# A helical minibinder against ribosomal protein eS6

The target was small ribosomal subunit protein eS6 from Natrialbaceae: MASFTVVVGDPDSGSSYQLEAEDQDANRFIGKSIGEEVDGGAVGLDGYTLEITGGSDDAGRPLNPNVPGANLTEVLMEGRQTGYKPSRDGERRRVTVRGSEVSDAVAQINASIVDRGSADVDELLGEGEDDE

The starting binder had 93 residues: DDDDDDDDIEENLYWYYQQIRGYAQRLRQAVAGQGGDPEIEQFIQYLEQALNNYEQRRQQQDDDDDDDDDEELLEELQYLFFEAMDYLQILNQ

In silico complex, binder last:
């Protein structure tokens, strides 16, 4: 059985929530890819709909939206390097990524709210105004 | 395919923003579990600043979308994405 940490962004508030999906709830993510929707009930957001926007596996390798399937591959990605290790190519980097499809190899899913339910997110999660 | 440059920038910004938001969470947990690391904690603060920048830009965006600002933000997010990925892979050893 799979288990995911699901980091859900709320575009209305700009807040992020770290939630969990286990077993049957995690299975709602398996087989779906970046850009596809998942019922928010999988993470305790009954009535909401989430869109998968990305993720990473145990080793921190990111899911890449342009790679089909769930397997590892290498891609060239643009990126500037400063401050840590010098890069010989500076502008592009060969990166091992995972395909866009969620599998049990994924450790964390990044998602965003695309349809809201009737209850506020904070009420469903019991987190209200955290700073209070 | 009709206005690819604008769509690509927004999609890339959004994807990198989402990945960086996720990596910041993983890095905070990993660093806390190791008793802290000033270099990585400073980097996490920079991640959070960049996330806030993106969120403010999204909230203020109404049609004065300036590609220069978007491109600078994209380059910054790309850099932070690679650094976060590297830090996380090191910490997961």
């Amino acid at each position: 059985m799979a288990s995911f940490t699901v980091v859900v962004g709320d575009p209305d508030s700009g807040s992020s929530y770290q939630l969990e999906a286990e077993d049957q709830d995690a299975n709602r993510f398996i087989g779906k890819s970046i850009g596809e929707e998942v019922d928010g009930g999988a993470v305790g957001l009954d009535g909401y709909t989430l869109e998968i926007t990305g993720g990473s596996d145990d080793a921190g390798r990111p899911l890449n939206p342009n790679v089909p399937g769930a397997n590892l591959t290498e891609v060239l990605m643009e990126g500037r390097q400063t401050g840590y290790k010098p890069s010989r190519d500076g502008e592009r980097r060969r990166v091992t990524v995972r395909g866009s499809e969620v599998s049990d190899a994924v450790a964390q899913i990044n998602a965003s709210i695309v349809d809201r339910g009737s209850a506020d997110v904070d009420e469903l999660l019991g987190e209200g105004e955290d700073d209070e | 395919d009709d206005d690819d440059d604008d769509d690509d920038i927004e999609e890339n910004l959004y994807w990198y923003y989402q990945q960086i938001r996720g990596y910041a969470q993983r890095l905070r947990q990993a660093v806390a579990g190791q008793g802290g690391d000033p270099e990585i904690e400073q980097f996490i603060q920079y991640l959070e600043q960049a996330l806030n920048n993106y969120e403010q830009r999204r909230q203020q965006q109404d049609d004065d979308d300036d590609d220069d600002d978007d491109e600078e933000l994209l380059e910054e997010l790309q850099y932070l994405f690679f650094e976060a990925m590297d830090y996380l892979q090191i910490l997961n050893q």

Binder helix 1 lay across the target's strands, hydrogen bonding to Thr53, Ser56, Gln108 and Asn110. Helix 3 covered a hydrophobic target patch formed by Pro62, Met77 and Val95, with Arg93 beside it. Both helices reached the target loop from Asp58 to Gly60.

All structures were computed, and effects on binding were judged by how a structure predictor scored the interface, without experiments. Each design was built on the best one so far, called the template, and every change was in the binder.

## The target's strands and the Met77 patch

The first design combined R21M and F82Y. Arg21 had hydrogen bonded to target Ser16 and the Ala111 backbone, while Phe82 had rested against target Met77, Glu78, Gly79, Arg93 and Val95. Predicted affinity fell. Met21 still touched Ser16 but made no hydrogen bonds, and Tyr82 only grazed Val95. Either the missing bonds or a hydroxyl poorly suited to the patch could have been responsible.

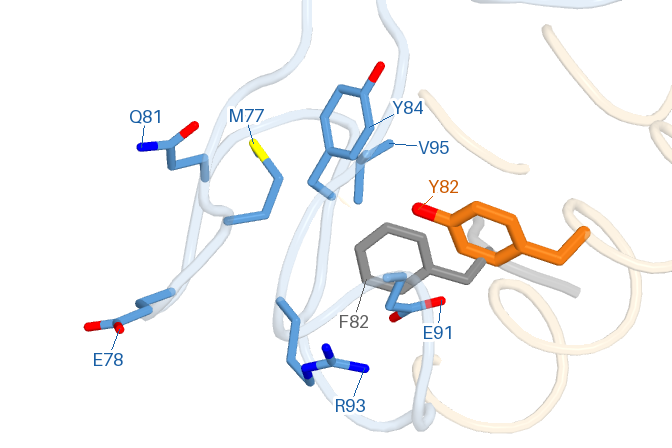
F82Y near target Met77, Arg93 and Val95, with the old side chain gray, the new one orange and target residues blue. Here and below, any dashes link polar atoms that lie close in one sampled model; a bond that most other predictions lack is treated as absent in the text.

Q29R and D86A replaced a glutamine bonded to target Gln18 and an aspartate salt-bridged to target Arg93. The design scored about level with the template and was not kept. Arg29 bonded to target Gln18 and Gln108, while Ala86 made no stable contact, so a gain may have offset a loss.

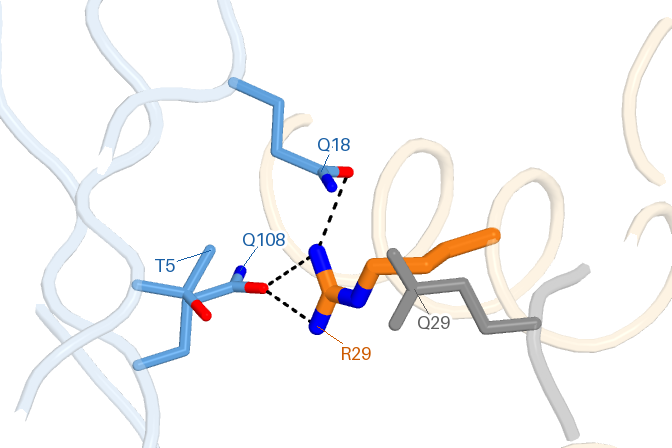
Q29R with target Thr5, Gln18 and Gln108.

Next came F81I and L88F. Phe81 had covered target Pro62 and Met77, and Leu88 had sat against target Gly60. This design was far inferior by the score. Phe88 reached target Ala59 and Gly60, but Ile81 lost hold of the patch and helix 1 lost bonds to target Thr53. The shorter, branched isoleucine may have been unable to fill the ring's place.

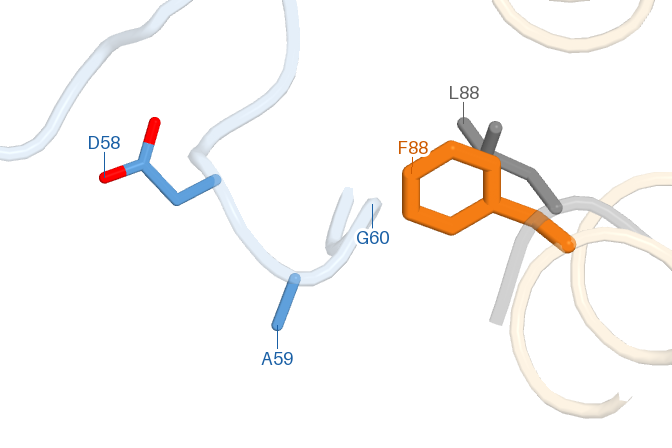
L88F beside target Asp58, Ala59 and Gly60.

R26K was paired with E76Y. Arg26 had bonded to target Ser56 and the backbones of Asp57 and Asp58, whereas Glu76 had only brushed target Arg80. Predicted affinity was far lower, and the binder could not be placed reliably. Lysine keeps the charge but cannot reproduce arginine's broad array of hydrogen bond donors, a plausible cause that the pairing left unproven.

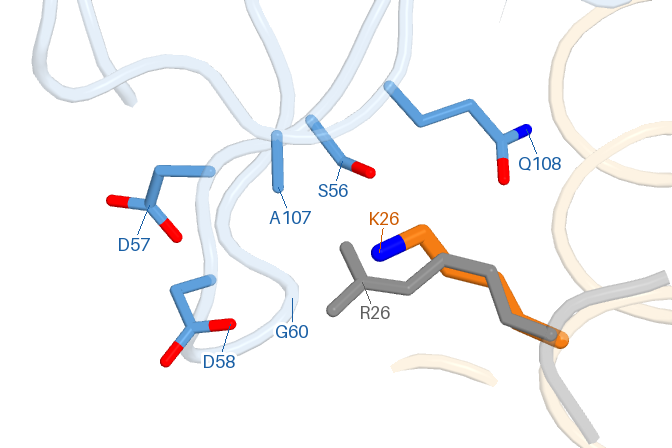
R26K among target Ser56, Asp57, Asp58 and Gln108.

Y46D and F82M changed a helix 2 tyrosine with no lasting target contact and the ring on the Met77 patch. The design scored above the template and replaced it. Asp46 also stayed clear of the target, Met82 lay against target Met77 and Val95, and binder Gln89 now met target Gly60. Flexible methionine may have fitted the patch more easily, though Asp46 could have contributed indirectly.

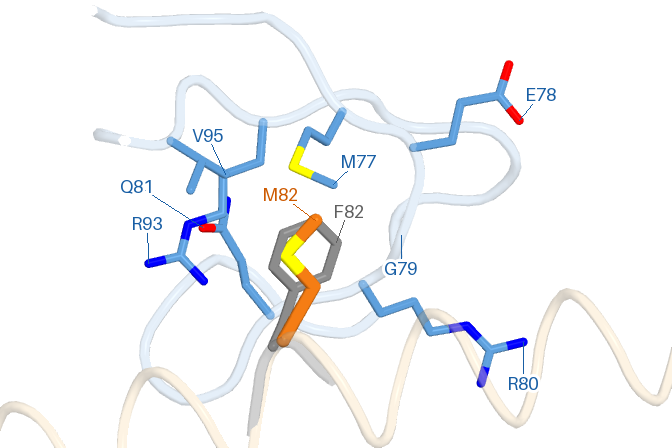
F82M with target Met77, Arg93 and Val95.

## The edges near target Ser112 and Arg80

I9L and Y14H altered an isoleucine without a regular target partner and a tyrosine that had bonded to target Ser112. Predicted affinity fell sharply. No trustworthy binding arrangement emerged, so it was only a guess that the shorter histidine missed Ser112.

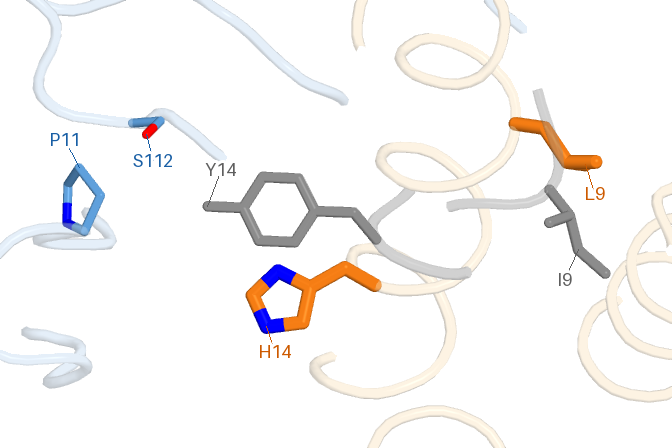
Y14H and I9L with target Pro11 and Ser112.

E75D and Q89N each shortened a side chain by one carbon. Glu75 had lacked a stable contact, and Gln89 had touched target Gly60. The result was expected to be a much weaker binder, and its placement was uncertain. The modest original contacts did not explain so large a drop.

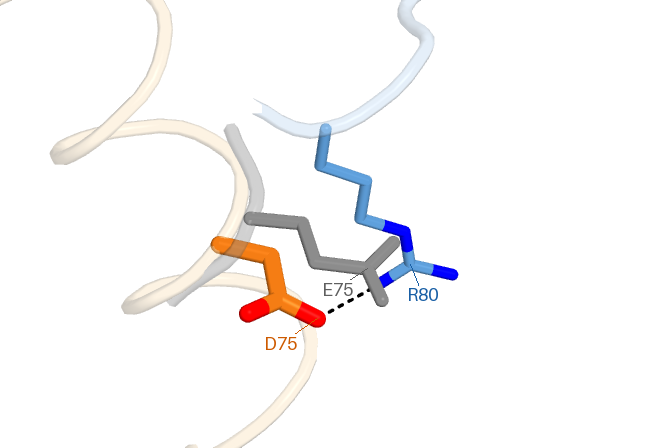
E75D beside target Arg80.

Y14H and E75D were then combined, again replacing the partner of target Ser112 and the glutamate with no settled contact. This design scored far below the template, with no dependable model of the complex. Both changes had now appeared in two large losses, but neither had been tested alone.

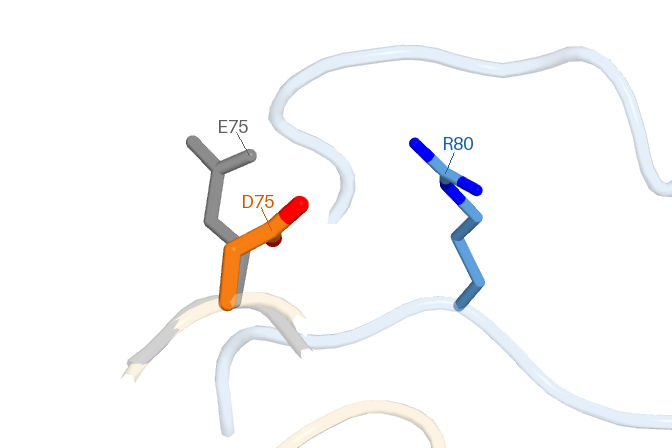
E75D near target Arg80, overlaid on the template's pose.

## Around target Pro62 and the Asp58 loop

F81A and M85Y changed two residues that shared target Pro62, with Phe81 also touching target Met77 and Met85 touching target Val95. Predicted affinity was much lower, and the new contacts could not be read with confidence. Alanine probably left a hollow, while tyrosine may have crowded the neighboring space.

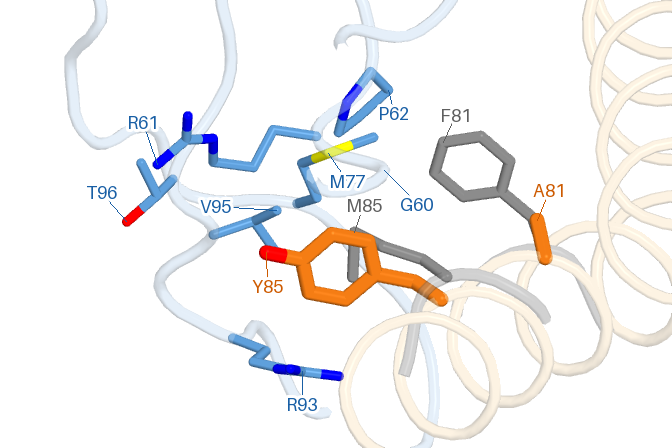
M85Y and F81A overlaid on the template's pose, with target Pro62, Met77 and Val95.

E55R reversed a charge next to target Gly14, and M82F restored the ring where methionine had met target Met77 and Val95. Predicted affinity was essentially unchanged, and the template stayed. Arg55 still touched Gly14, and Phe82 added target Gly79 and Arg93, but binder Leu88 and Gln89 left target Gly60. Broader contact on the patch may have been balanced by less at the loop.

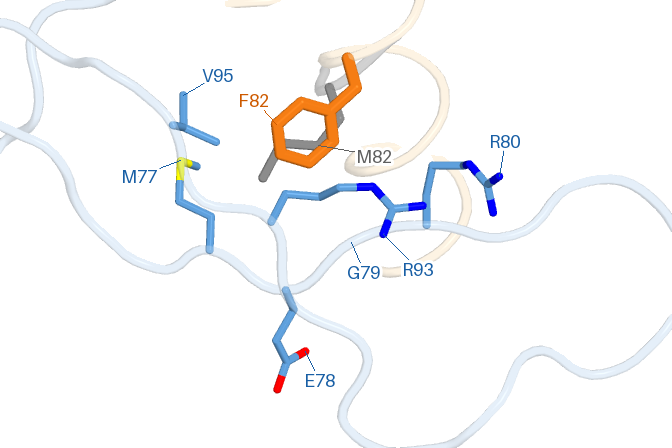
M82F with target Met77, Gly79, Arg93 and Val95.

R26N and Q29M replaced the arginine bonded to target Ser56, Asp57 and Asp58 and the glutamine bonded to target Gln18. By the score this was far inferior, and no convincing complex formed. Asparagine was probably too short to span the arginine's partners, and methionine could not replace glutamine's amide.

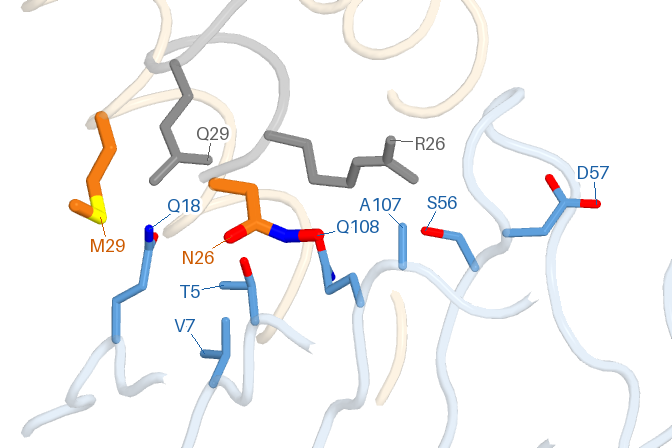
R26N and Q29M with target Gln18, Ser56, Asp57 and Gln108.

G22S came with N92H. The Gly22 backbone had bonded to target Gln108, and Asn92 to the backbone of target Asp58. Predicted affinity fell steeply, leaving the binder's position unresolved. Glycine lets a helix approach a surface closely, so even serine may have been too large, although His92 could also have disturbed the loop contact.

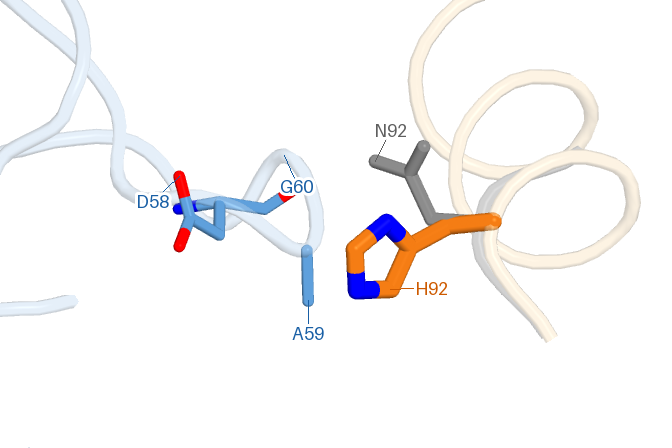
N92H beside target Asp58, Ala59 and Gly60.

Q78Y and L88T changed a glutamine that had skimmed target Glu78 and the leucine against target Gly60. The design scored far below the template and had no reliable docking geometry. Small, polar threonine may have covered the loop poorly or destabilized the helix, and the tyrosine's share was unknown.

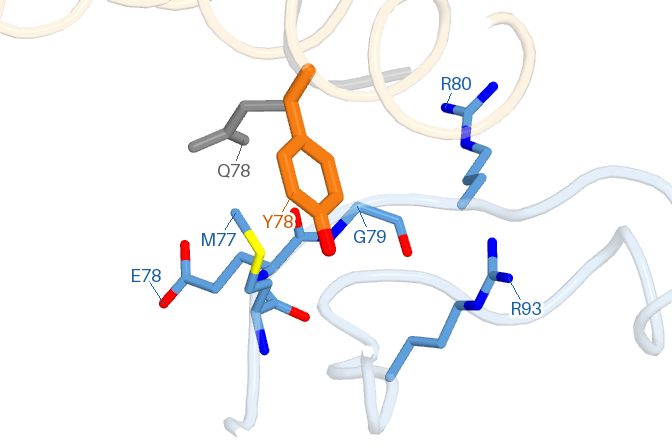
Q78Y overlaid on the template's pose, near target Met77, Glu78 and Arg80.

Q19I and L88V followed. Gln19 had bonded to target Asn110 and the Thr53 backbone, while Leu88 had covered target Gly60. This was expected to be a weaker binder. Ile19 lay against target Gly55 and Pro62 without those bonds, and Val88 scarcely reached the loop. Nonpolar contact was apparently a poor trade for the amide, or valine was too short, or both.

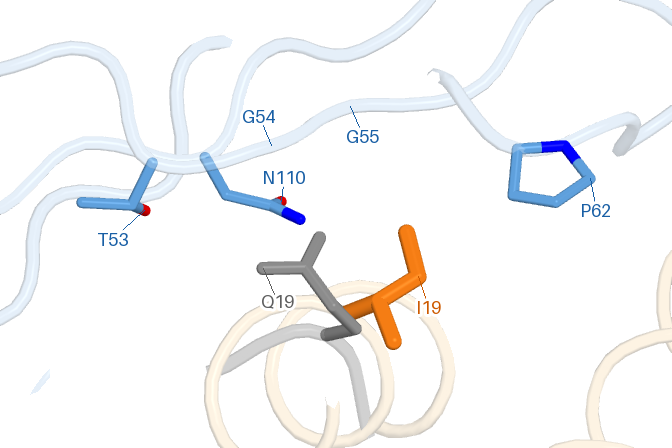
Q19I with target Thr53, Gly55, Pro62 and Asn110.

Y23V was made with E83M. Tyr23 had leaned on target Ser56 and Gly60 and bonded to the Gly60 backbone, whereas Glu83 had no consistent partner. Predicted affinity was far lower, with the binding mode in doubt. Losing both the ring and its hydroxyl seemed the likelier cause.

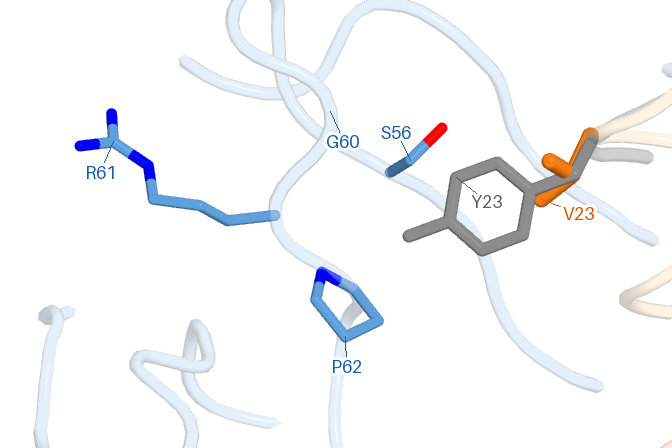
Y23V overlaid on the template's pose, with target Ser56, Gly60 and Pro62.

## The flanks near target Met77, Arg80 and Gly14

Y16L and M82F replaced a tyrosine that had brushed target Met77 and the methionine on target Met77 and Val95. The design was inferior by the score. Leu16 made no lasting contact, Phe82 regained its starting partners, and binder Gln89 left target Gly60. Since M82F had been neutral alongside E55R, suspicion fell on Y16L, unless Arg55 had masked a cost of the ring.

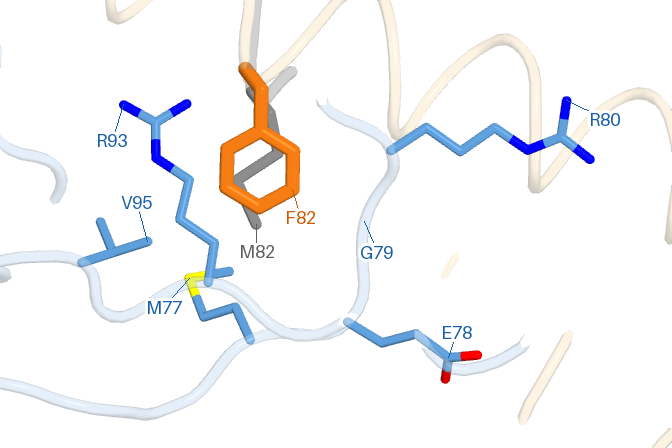
M82F among target Met77, Glu78, Gly79, Arg93 and Val95.

Y23V returned with Y79F, removing the ring at target Ser56 and Gly60 and the hydroxyl of a tyrosine lying against target Arg80. Predicted affinity fell a long way, and the modelled complex was unreliable. Two large losses sharing Y23V pointed toward Tyr23 as an anchor, without clearing Y79F.

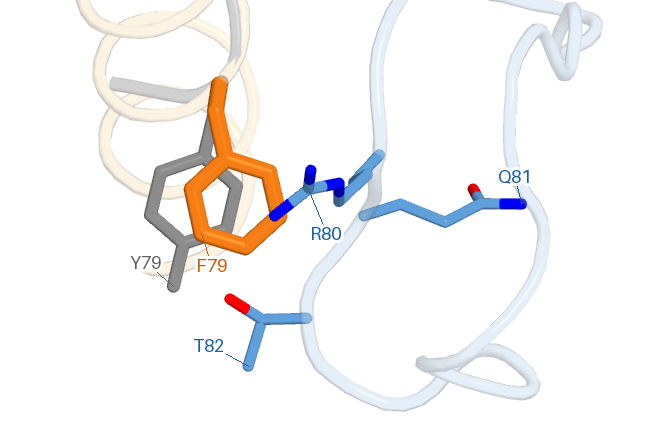
Y79F overlaid on the template's pose, with target Arg80, Gln81 and Thr82.

Y17F and P38A changed a tyrosine that had grazed target Gly14 and a helix 2 proline with no stable target contact. Predicted affinity rose, and both changes were kept. Neither new residue held a target contact. Elsewhere, binder Tyr79 gained packing and a backbone hydrogen bond at target Gly83, binder Tyr23 lost its packing on target Gly60, and binder Glu75 approached the like-charged target Asp89. These mixed shifts did not clearly explain the gain, though replacing proline may have steadied helix 2.

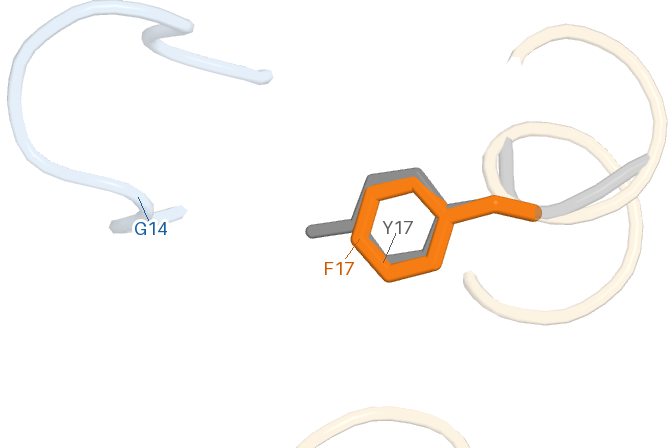
Y17F beside target Gly14.

## The interface as a whole

The best design carried Y17F, P38A, Y46D and F82M, and it scored far above the start with a confidently predicted interface: DDDDDDDDIEENLYWYFQQIRGYAQRLRQAVAGQGGDAEIEQFIQDLEQALNNYEQRRQQQDDDDDDDDDEELLEELQYLFMEAMDYLQILNQ

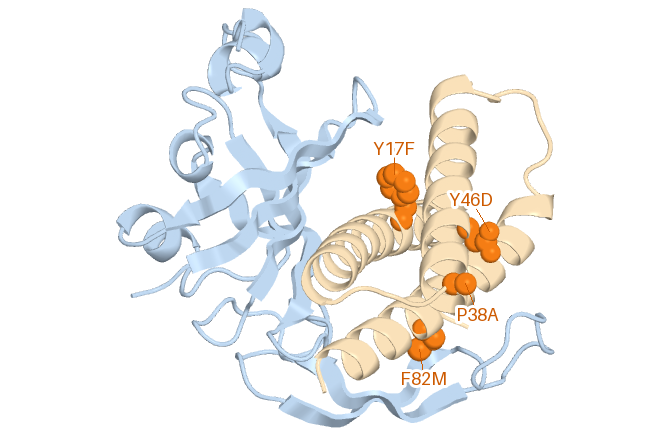
The final complex, with the target pale blue, the binder pale orange and side chains that differ from the start as orange spheres.

On helix 1, the predictions favored polar groups able to reach the target's backbone: Gln19 at target Thr53 and Gly55, Tyr23 at target Gly60, and Arg26 at target Asp57 and Asp58. Binder Gly22 appeared to need to stay small, and position 14 fared better as tyrosine than as histidine.

On helix 3, they favored hydrophobic cover for target Pro62, Met77 and Val95, supplied by binder Phe81, Met82 and Met85, with phenylalanine tolerated at 82 in one setting. Binder Leu88, Gln89 and Asn92 lined the target's Asp58 loop, and binder Tyr79 met target Arg80 and Gly83.

Because the changes came in pairs, these assignments remained inferences. The predictions argued against shortening the polar anchors, shrinking Phe81, putting tyrosine at 82 or 85, or exchanging Leu88 for a ring or a smaller residue. They favored keeping that core while varying positions outside the steady contacts, where three of the four retained changes lay.